The target is a BrnT family toxin from Pseudomonadota.

Target sequence: MKIEYNQAKNQANIEERGLSFDDVVLLDWDTALIAQDMRSHDEQRFIALASLGGRLHVACYTWRGEVRRVISFRKANKREVAIYEKAINE

Starting binder: MKEKVEKILDKIFDKVKEFDKKTGGKIKSIDLDKFRELIRKYFLDGEEDIDSVLDYPMQRADDENLKEMFELMKIIKKGIEEGEKELKK

Predicted structure:
């Protein structure tokens, strides 16, 4: 899996959240729930709900060719966990 | 509780609007009414957290407005922390 990102955004994410965008490659993509953000901007965005180390996370990304450009990365909140759990039990 | 939250939001968004003027349009991708509603949900609902609130400006940060968006994120984070202290009195 190839990723890219803005270095200053990643540094801020490490400082504020303790999470590096580099860890997006370690997500469990096999069980991820991925939704396309259909709102209009210059490019289409995708939101993935996926586990890392037993904890659900949220990655927002777009495609730059075959490379995922990571826009944001954080732990999932309670609402997102509930959405994920409902989906995997159906 | 809702009245106190609205006063906290007023204080935060007075600062945000003042900052917006200084940026010359660099944070125009931020819908202020939508952002205020997101922060209201943070205070009133237990299902939103600070990281999800700050993701709104993070997702709209790019090379052309990165400094302004990070400063906006600092303003919001500090305002929320101050508001939380007010609610615990």
């Amino acid at each position: 899996m190839k990723i890219e990102y803005n270095q200053a955004k990643n540094q801020a994410n490490i400082e504020e959240r303790g999470l590096s965008f580099d860890d997006v490659v370690l997500l469990d993509w096999d069980t991820a729930l991925i939704a396309q953000d259909m709102r209009s901007h210059d490019e289409q965005r995708f939101i993935a709900l996926a586990s890392l180390g037993g904890r659900l996370h949220v990655a927002c990304y777009t495609w730059r060719g075959e490379v995922r450009r990571v826009i944001s990365f954080r732990k999932a909140n309670k609402r997102e966990v509930a959405i994920y759990e409902k989906a995997i039990n159906e | 509780m809702k009245e106190k939250v609205e006063k906290i939001l007023d204080k935060i968004f007075d600062k945000v609007k003042e900052f917006d003027k200084k940026t010359g349009g660099k944070i125009k991708s931020i819908d202020l009414d939508k952002f205020r509603e997101l922060i209201r949900k943070y205070f009133l609902d237990g299902e939103e957290d600070i990281d999800s609130v700050l993701d709104y400006p993070m997702q709209r940060a790019d090379d052309e407005n990165l400094k302004e968006m990070f400063e906006l994120m600092k303003i919001i984070k500090k305002g929320i922390e101050e508001g939380e202290k007010e609610l615990k009195k």

All structures and effects of sequence changes described here are inferred from computational predictions, not measured.

Together, the binder changes E47K, S52T and D55E are predicted to destabilize the complex greatly, relative to the starting design, our baseline. The model cannot place this variant reliably. In the baseline, E47 rests against target R79, S52 only grazes the target, and D55 forms salt bridges with target R17 and R74 and a hydrogen bond with target S72. Lysine beside an arginine could be repelled, and a longer acid could overshoot its partners, but these effects cannot be separated.

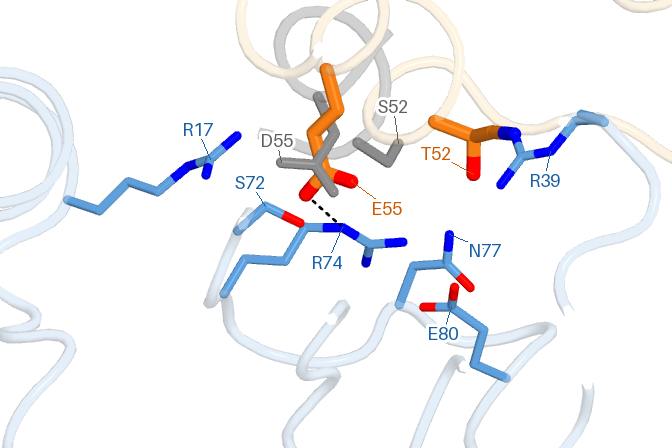
D55E and S52T near target R17, S72, R74 and N77, with old side chains gray, new ones orange and target residues blue. The close-ups each come from a single predicted structure, whose polar contacts are dashed; the description keeps to bonds found in a majority of the models.

The L66V variant is predicted to bind less tightly than the baseline. L66, in the binder's fourth helix, packs against A8 and K9 on a target helix. With valine there is no dependable pose to inspect, though the shorter side chain may fit poorly in these surroundings.

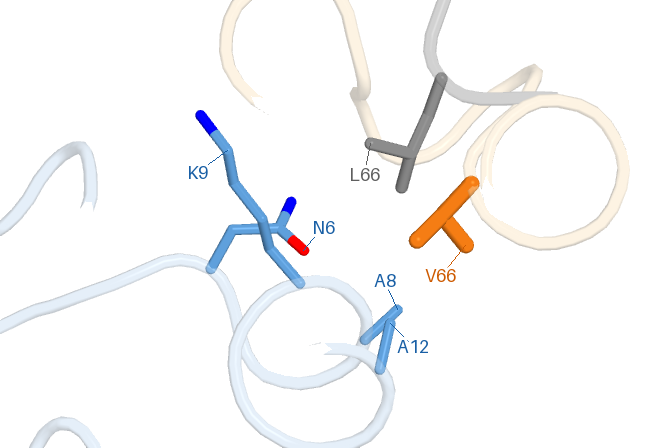
L66V with target N6, A8, K9 and A12.

If E48D is made, the binder is expected to bind about equally well. On this binder loop, either acid hydrogen-bonds to target N77 and forms a salt bridge with target R79. The site apparently tolerates a shorter reach, and the baseline keeps E48.

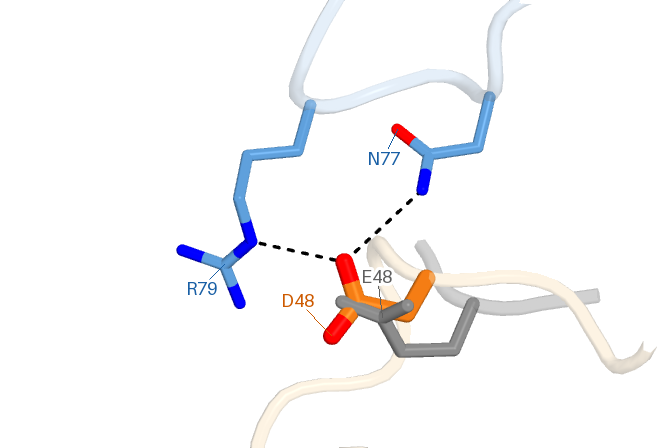
E48D with target N77 and R79.

For D55N, computed binding is far weaker than the baseline's, and the pose becomes uncertain. Asparagine is nearly the size of aspartate and can still hydrogen-bond, but it has no charge to pair with target R17 and R74. This single change suggests that the negative charge on the binder's third helix is an anchor.

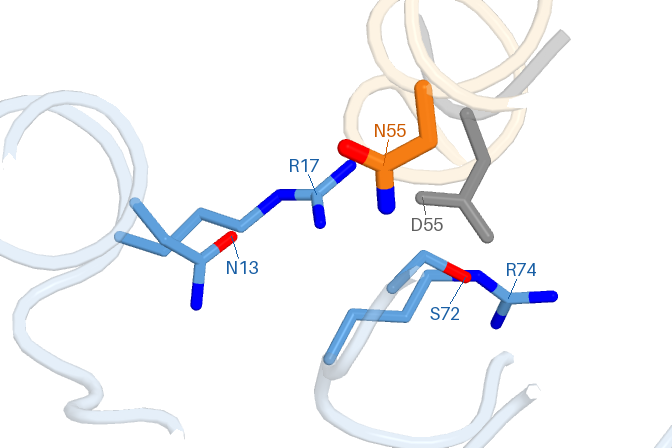
D55N laid onto the earlier design's pose, near target R17, S72 and R74.

The variant combining D51E, D55V and R60W is a much weaker binder in the model, with no reliable placement. In the baseline, D51 forms a salt bridge with target R17, while binder R60 sits close to the like-charged target R39. Any relief of that repulsion is hidden here. Valine removes the charge at 55, which could be explanation enough, although the other changes may contribute.

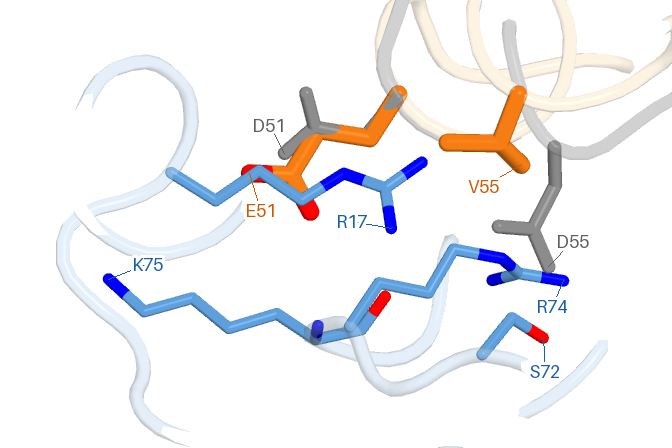
D55V and D51E laid onto the earlier design's pose, near target R17, S72 and R74.

L66E is predicted to destabilize the complex severely. It puts a carboxylate where leucine packs against target A8 and K9. A nearby lysine might seem to invite an acid, but much of a lysine side chain is hydrocarbon, and burying a charge is costly. With no trustworthy pose, that reading remains an inference.

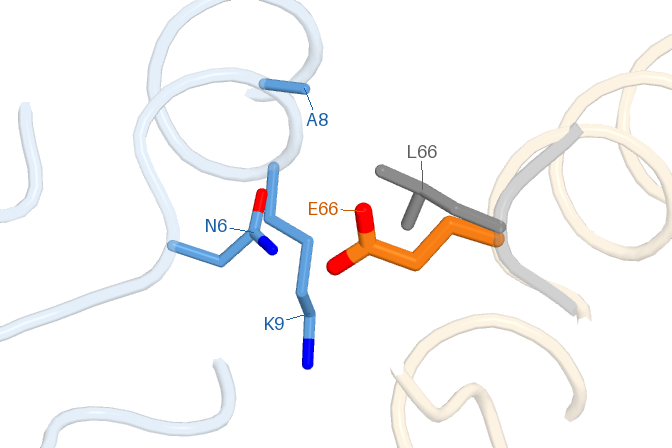
L66E laid onto the earlier design's pose, beside target N6, A8 and K9.

The R60P variant is modelled as binding far less tightly than the baseline and finds no convincing pose. It removes the positive charge near target R39, but proline restricts the backbone and lacks the amide hydrogen that a helix uses. It may distort the end of the third helix, next to binder Q59, which contacts target R45, C60 and I71.

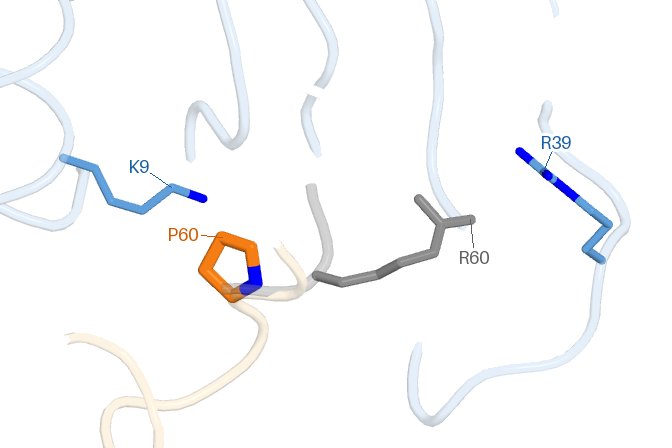
R60P laid onto the earlier design's pose, with target K9 and R39.

With F70N, the binder is expected to bind worse. F70, on the fourth helix, covers target A8, K9 and A12. The variant's placement is uncertain, but a small polar amide is probably a poor partner for the methyl groups of those alanines.

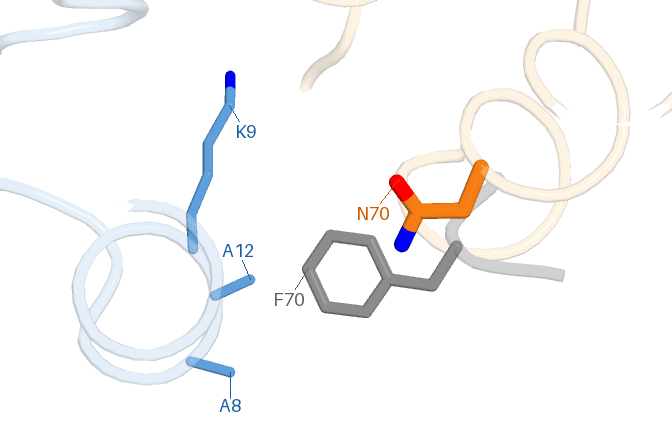
F70N with target A8, K9 and A12.

For E48L, A61E and D63Y together, predicted binding is far weaker than the baseline's, again without a settled pose. All lie in binder loops. Leucine cannot reproduce the polar bonds from E48 to target N77 and R79, glutamate adds bulk and charge where A61 just brushes target K9, and tyrosine replaces an aspartate that hydrogen-bonds to target N6. Any of these could be responsible.

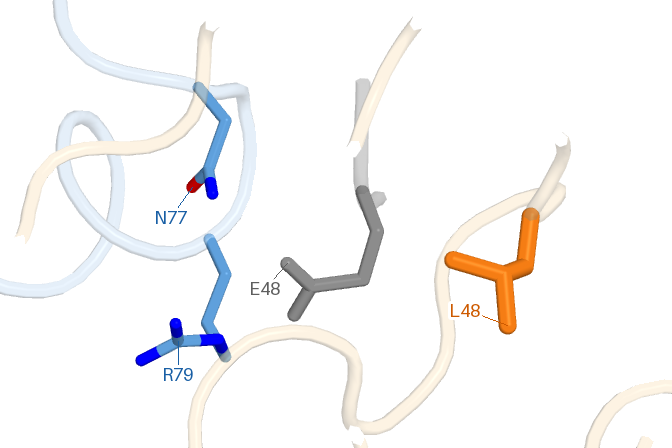
E48L laid onto the earlier design's pose, beside target N77 and R79.

F70E makes a much weaker binder in the prediction, one the model cannot dock with confidence. The ring that covered target A8, K9 and A12 gives way to a charged group. As with asparagine, the likely problem is polarity against a largely nonpolar patch, now with the added cost of pulling a charge away from water.

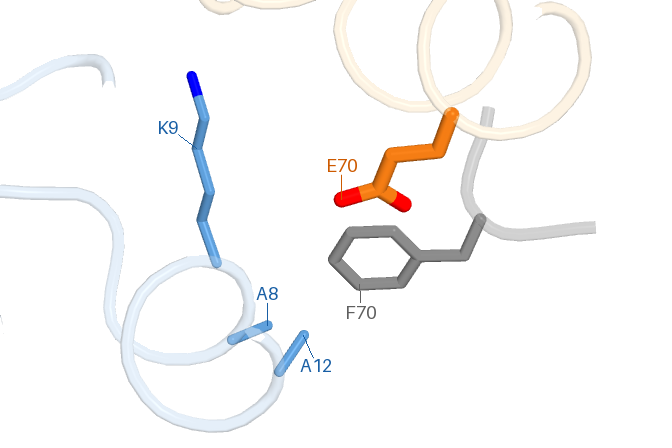
F70E with target A8, K9 and A12.

F70L is predicted to stabilize the complex. Leucine packs on target A12, covering less of that helix than phenylalanine did, while elsewhere binder Q59 gains a hydrogen bond to target S72. A somewhat smaller hydrophobic side chain may let the binder settle more comfortably. F70L is carried into the new baseline.

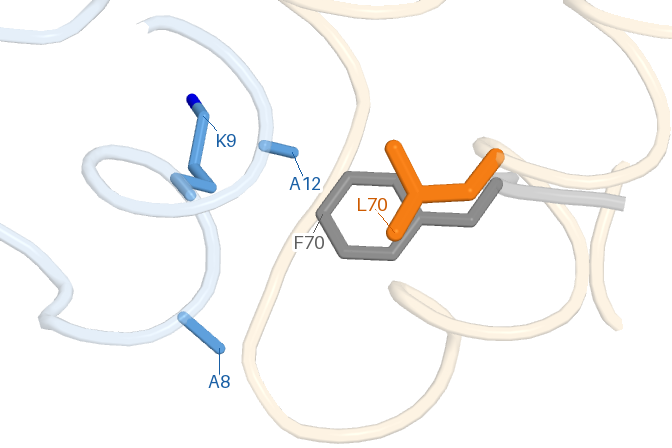
F70L with target A8, K9 and A12.

L66V, now made alongside L70, is predicted to bind more tightly than the baseline, and is kept. Valine packs against target N6 and K9, where leucine met A8 and K9. Elsewhere, binder M58 packs on target S72, A61 gains a hydrogen bond involving the backbone with target K9, and D63 forms a salt bridge with target R69.

The same change was unfavorable beside F70. Positions 66 and 70 lie about one helical turn apart, so they probably fit the target as a pair. A substitution's effect can depend on its neighbors.

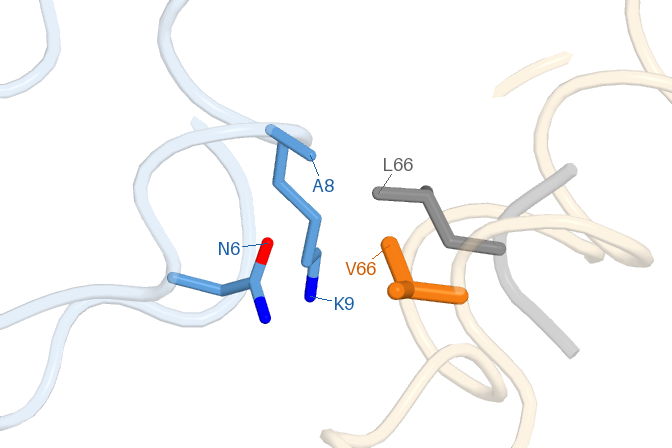
L66V with target N6, A8 and K9.

If L70V is made, the binder is expected to bind far worse. In the current baseline, leucine reaches target A8 and A12, whereas valine reaches only A12. Binder Q59 also loses its packing on target C60, and A61 its hydrogen bond to target K9. Valine is hydrophobic but seems too short here, so the baseline retains leucine.

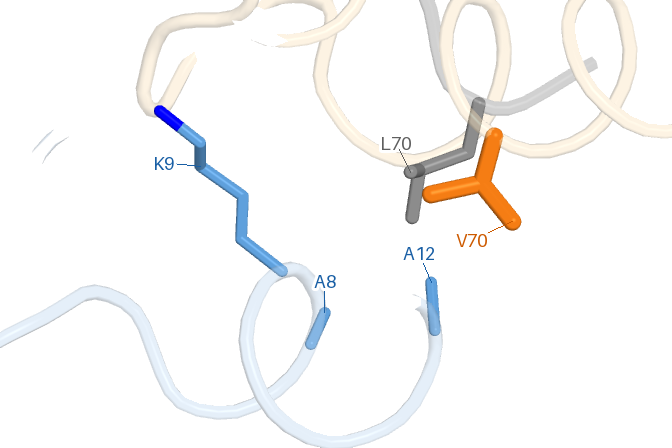
L70V with target A8, K9 and A12.

For K77Y, modelled binding is much weaker than the baseline's. Binder K77, farther along the fourth helix, forms a salt bridge with target E16. Tyrosine makes no lasting target contact, and binder Q59 no longer packs on target I71. The charge pair may help hold the wider interface in register.

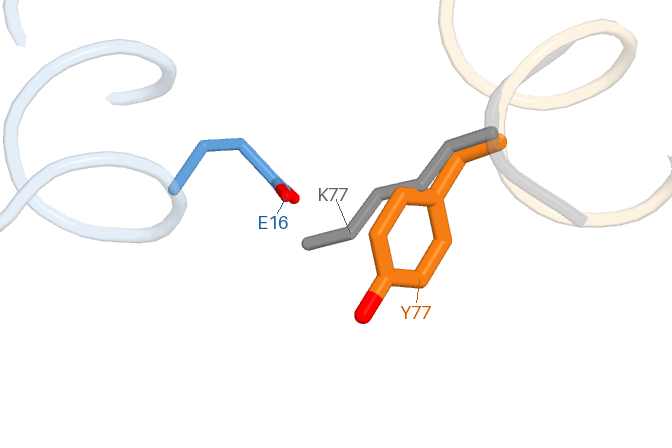
K77Y with target E16.

The variant with E48P, M58Q and V66A is predicted to be a far weaker binder, and its pose is unresolved. Proline removes the acid that pairs with target R79. Glutamine makes position 58 more polar where methionine packs on target K9 and S72, and alanine offers less surface to target N6 and K9. Each is a plausible loss, but their shares are unknown.

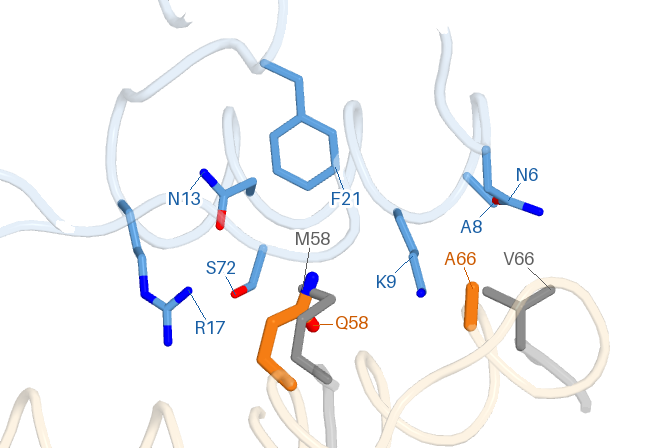
M58Q and V66A near target N6, A8, K9 and S72.

Together, L54I, D55S and Q59F are computed to destabilize the complex greatly, leaving no credible pose. Binder L54 makes only glancing contact with target R17. Serine gives up the salt bridges of D55, and phenylalanine may crowd the spot where Q59 lies against target C60 and I71. The outcome agrees with a need for charge at 55, so it says little about the other positions.

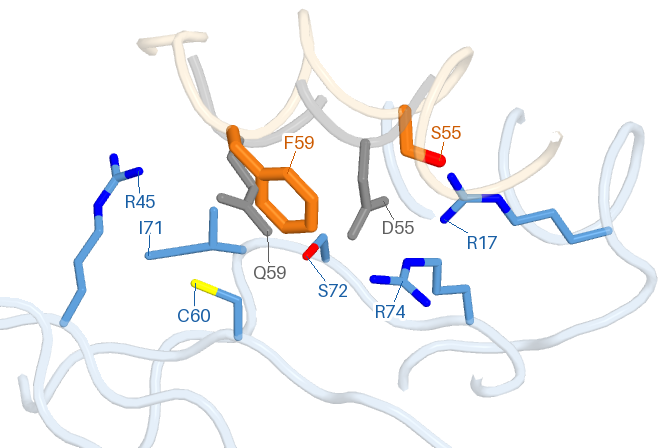
Q59F and D55S laid onto the earlier design's pose, near target R17, C60, I71 and R74.

The variant with E47L, D51N and Q59N is predicted to bind more tightly than the baseline, and all three changes are kept. E47 only skimmed the target, whereas L47 makes a backbone-to-backbone hydrogen bond with target K78, perhaps through a shift of the loop. N51 gives up the salt bridge to target R17 and the packing on R74, yet keeps its packing and backbone hydrogen bond with R17.

N59 retains the backbone hydrogen bond with target R45 and the packing on I71, and trades contact with C60 for a hydrogen bond to S72. No change can be credited alone, but in this combination the charge at 51 is dispensable.

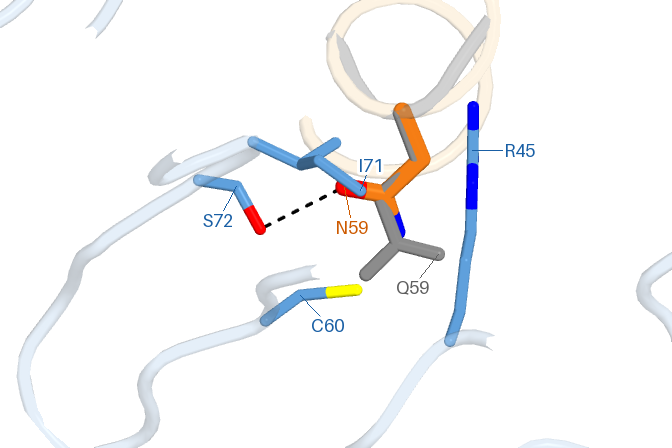
Q59N with target R45, C60, I71 and S72.

This variant is the best design overall, carrying E47L, D51N, Q59N, L66V and F70L. It is predicted to bind far better than the starting design, with a confidently modelled interface.

Final binder: MKEKVEKILDKIFDKVKEFDKKTGGKIKSIDLDKFRELIRKYFLDGLEDINSVLDYPMNRADDENVKEMLELMKIIKKGIEEGEKELKK

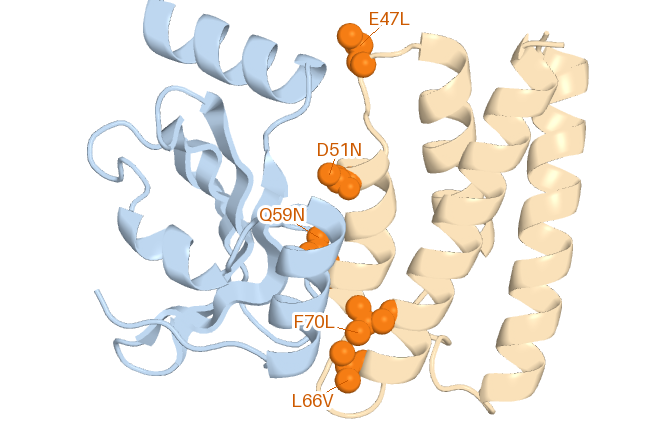
The whole final complex, with the target pale blue, the binder pale orange and side chains that differ from the start as orange spheres.

For this target, the predictions favor a binder with well-placed charges and closely fitted nonpolar packing. Aspartate at binder position 55 pairs with target R17 and R74, and lysine at 77 pairs with target E16. Either acid serves at 48, facing target N77 and R79. D63 bonds with target N6 and R69, although it was never changed alone.

Against the target helix bearing A8, K9 and A12, the predictions favor leucine at 70 and, once that is present, valine at 66, with M58 and A61 also packing on K9. Asparagine at 51 and 59 and leucine at 47 are supported as a group, meeting target R17, the strand at I71 and S72, and the backbone of K78.

The changes to avoid, by these predictions, are removing the charge at 55, replacing K77 with tyrosine, putting proline at 60, placing an acid at 66 or a polar side chain at 70, and shrinking 70 to valine.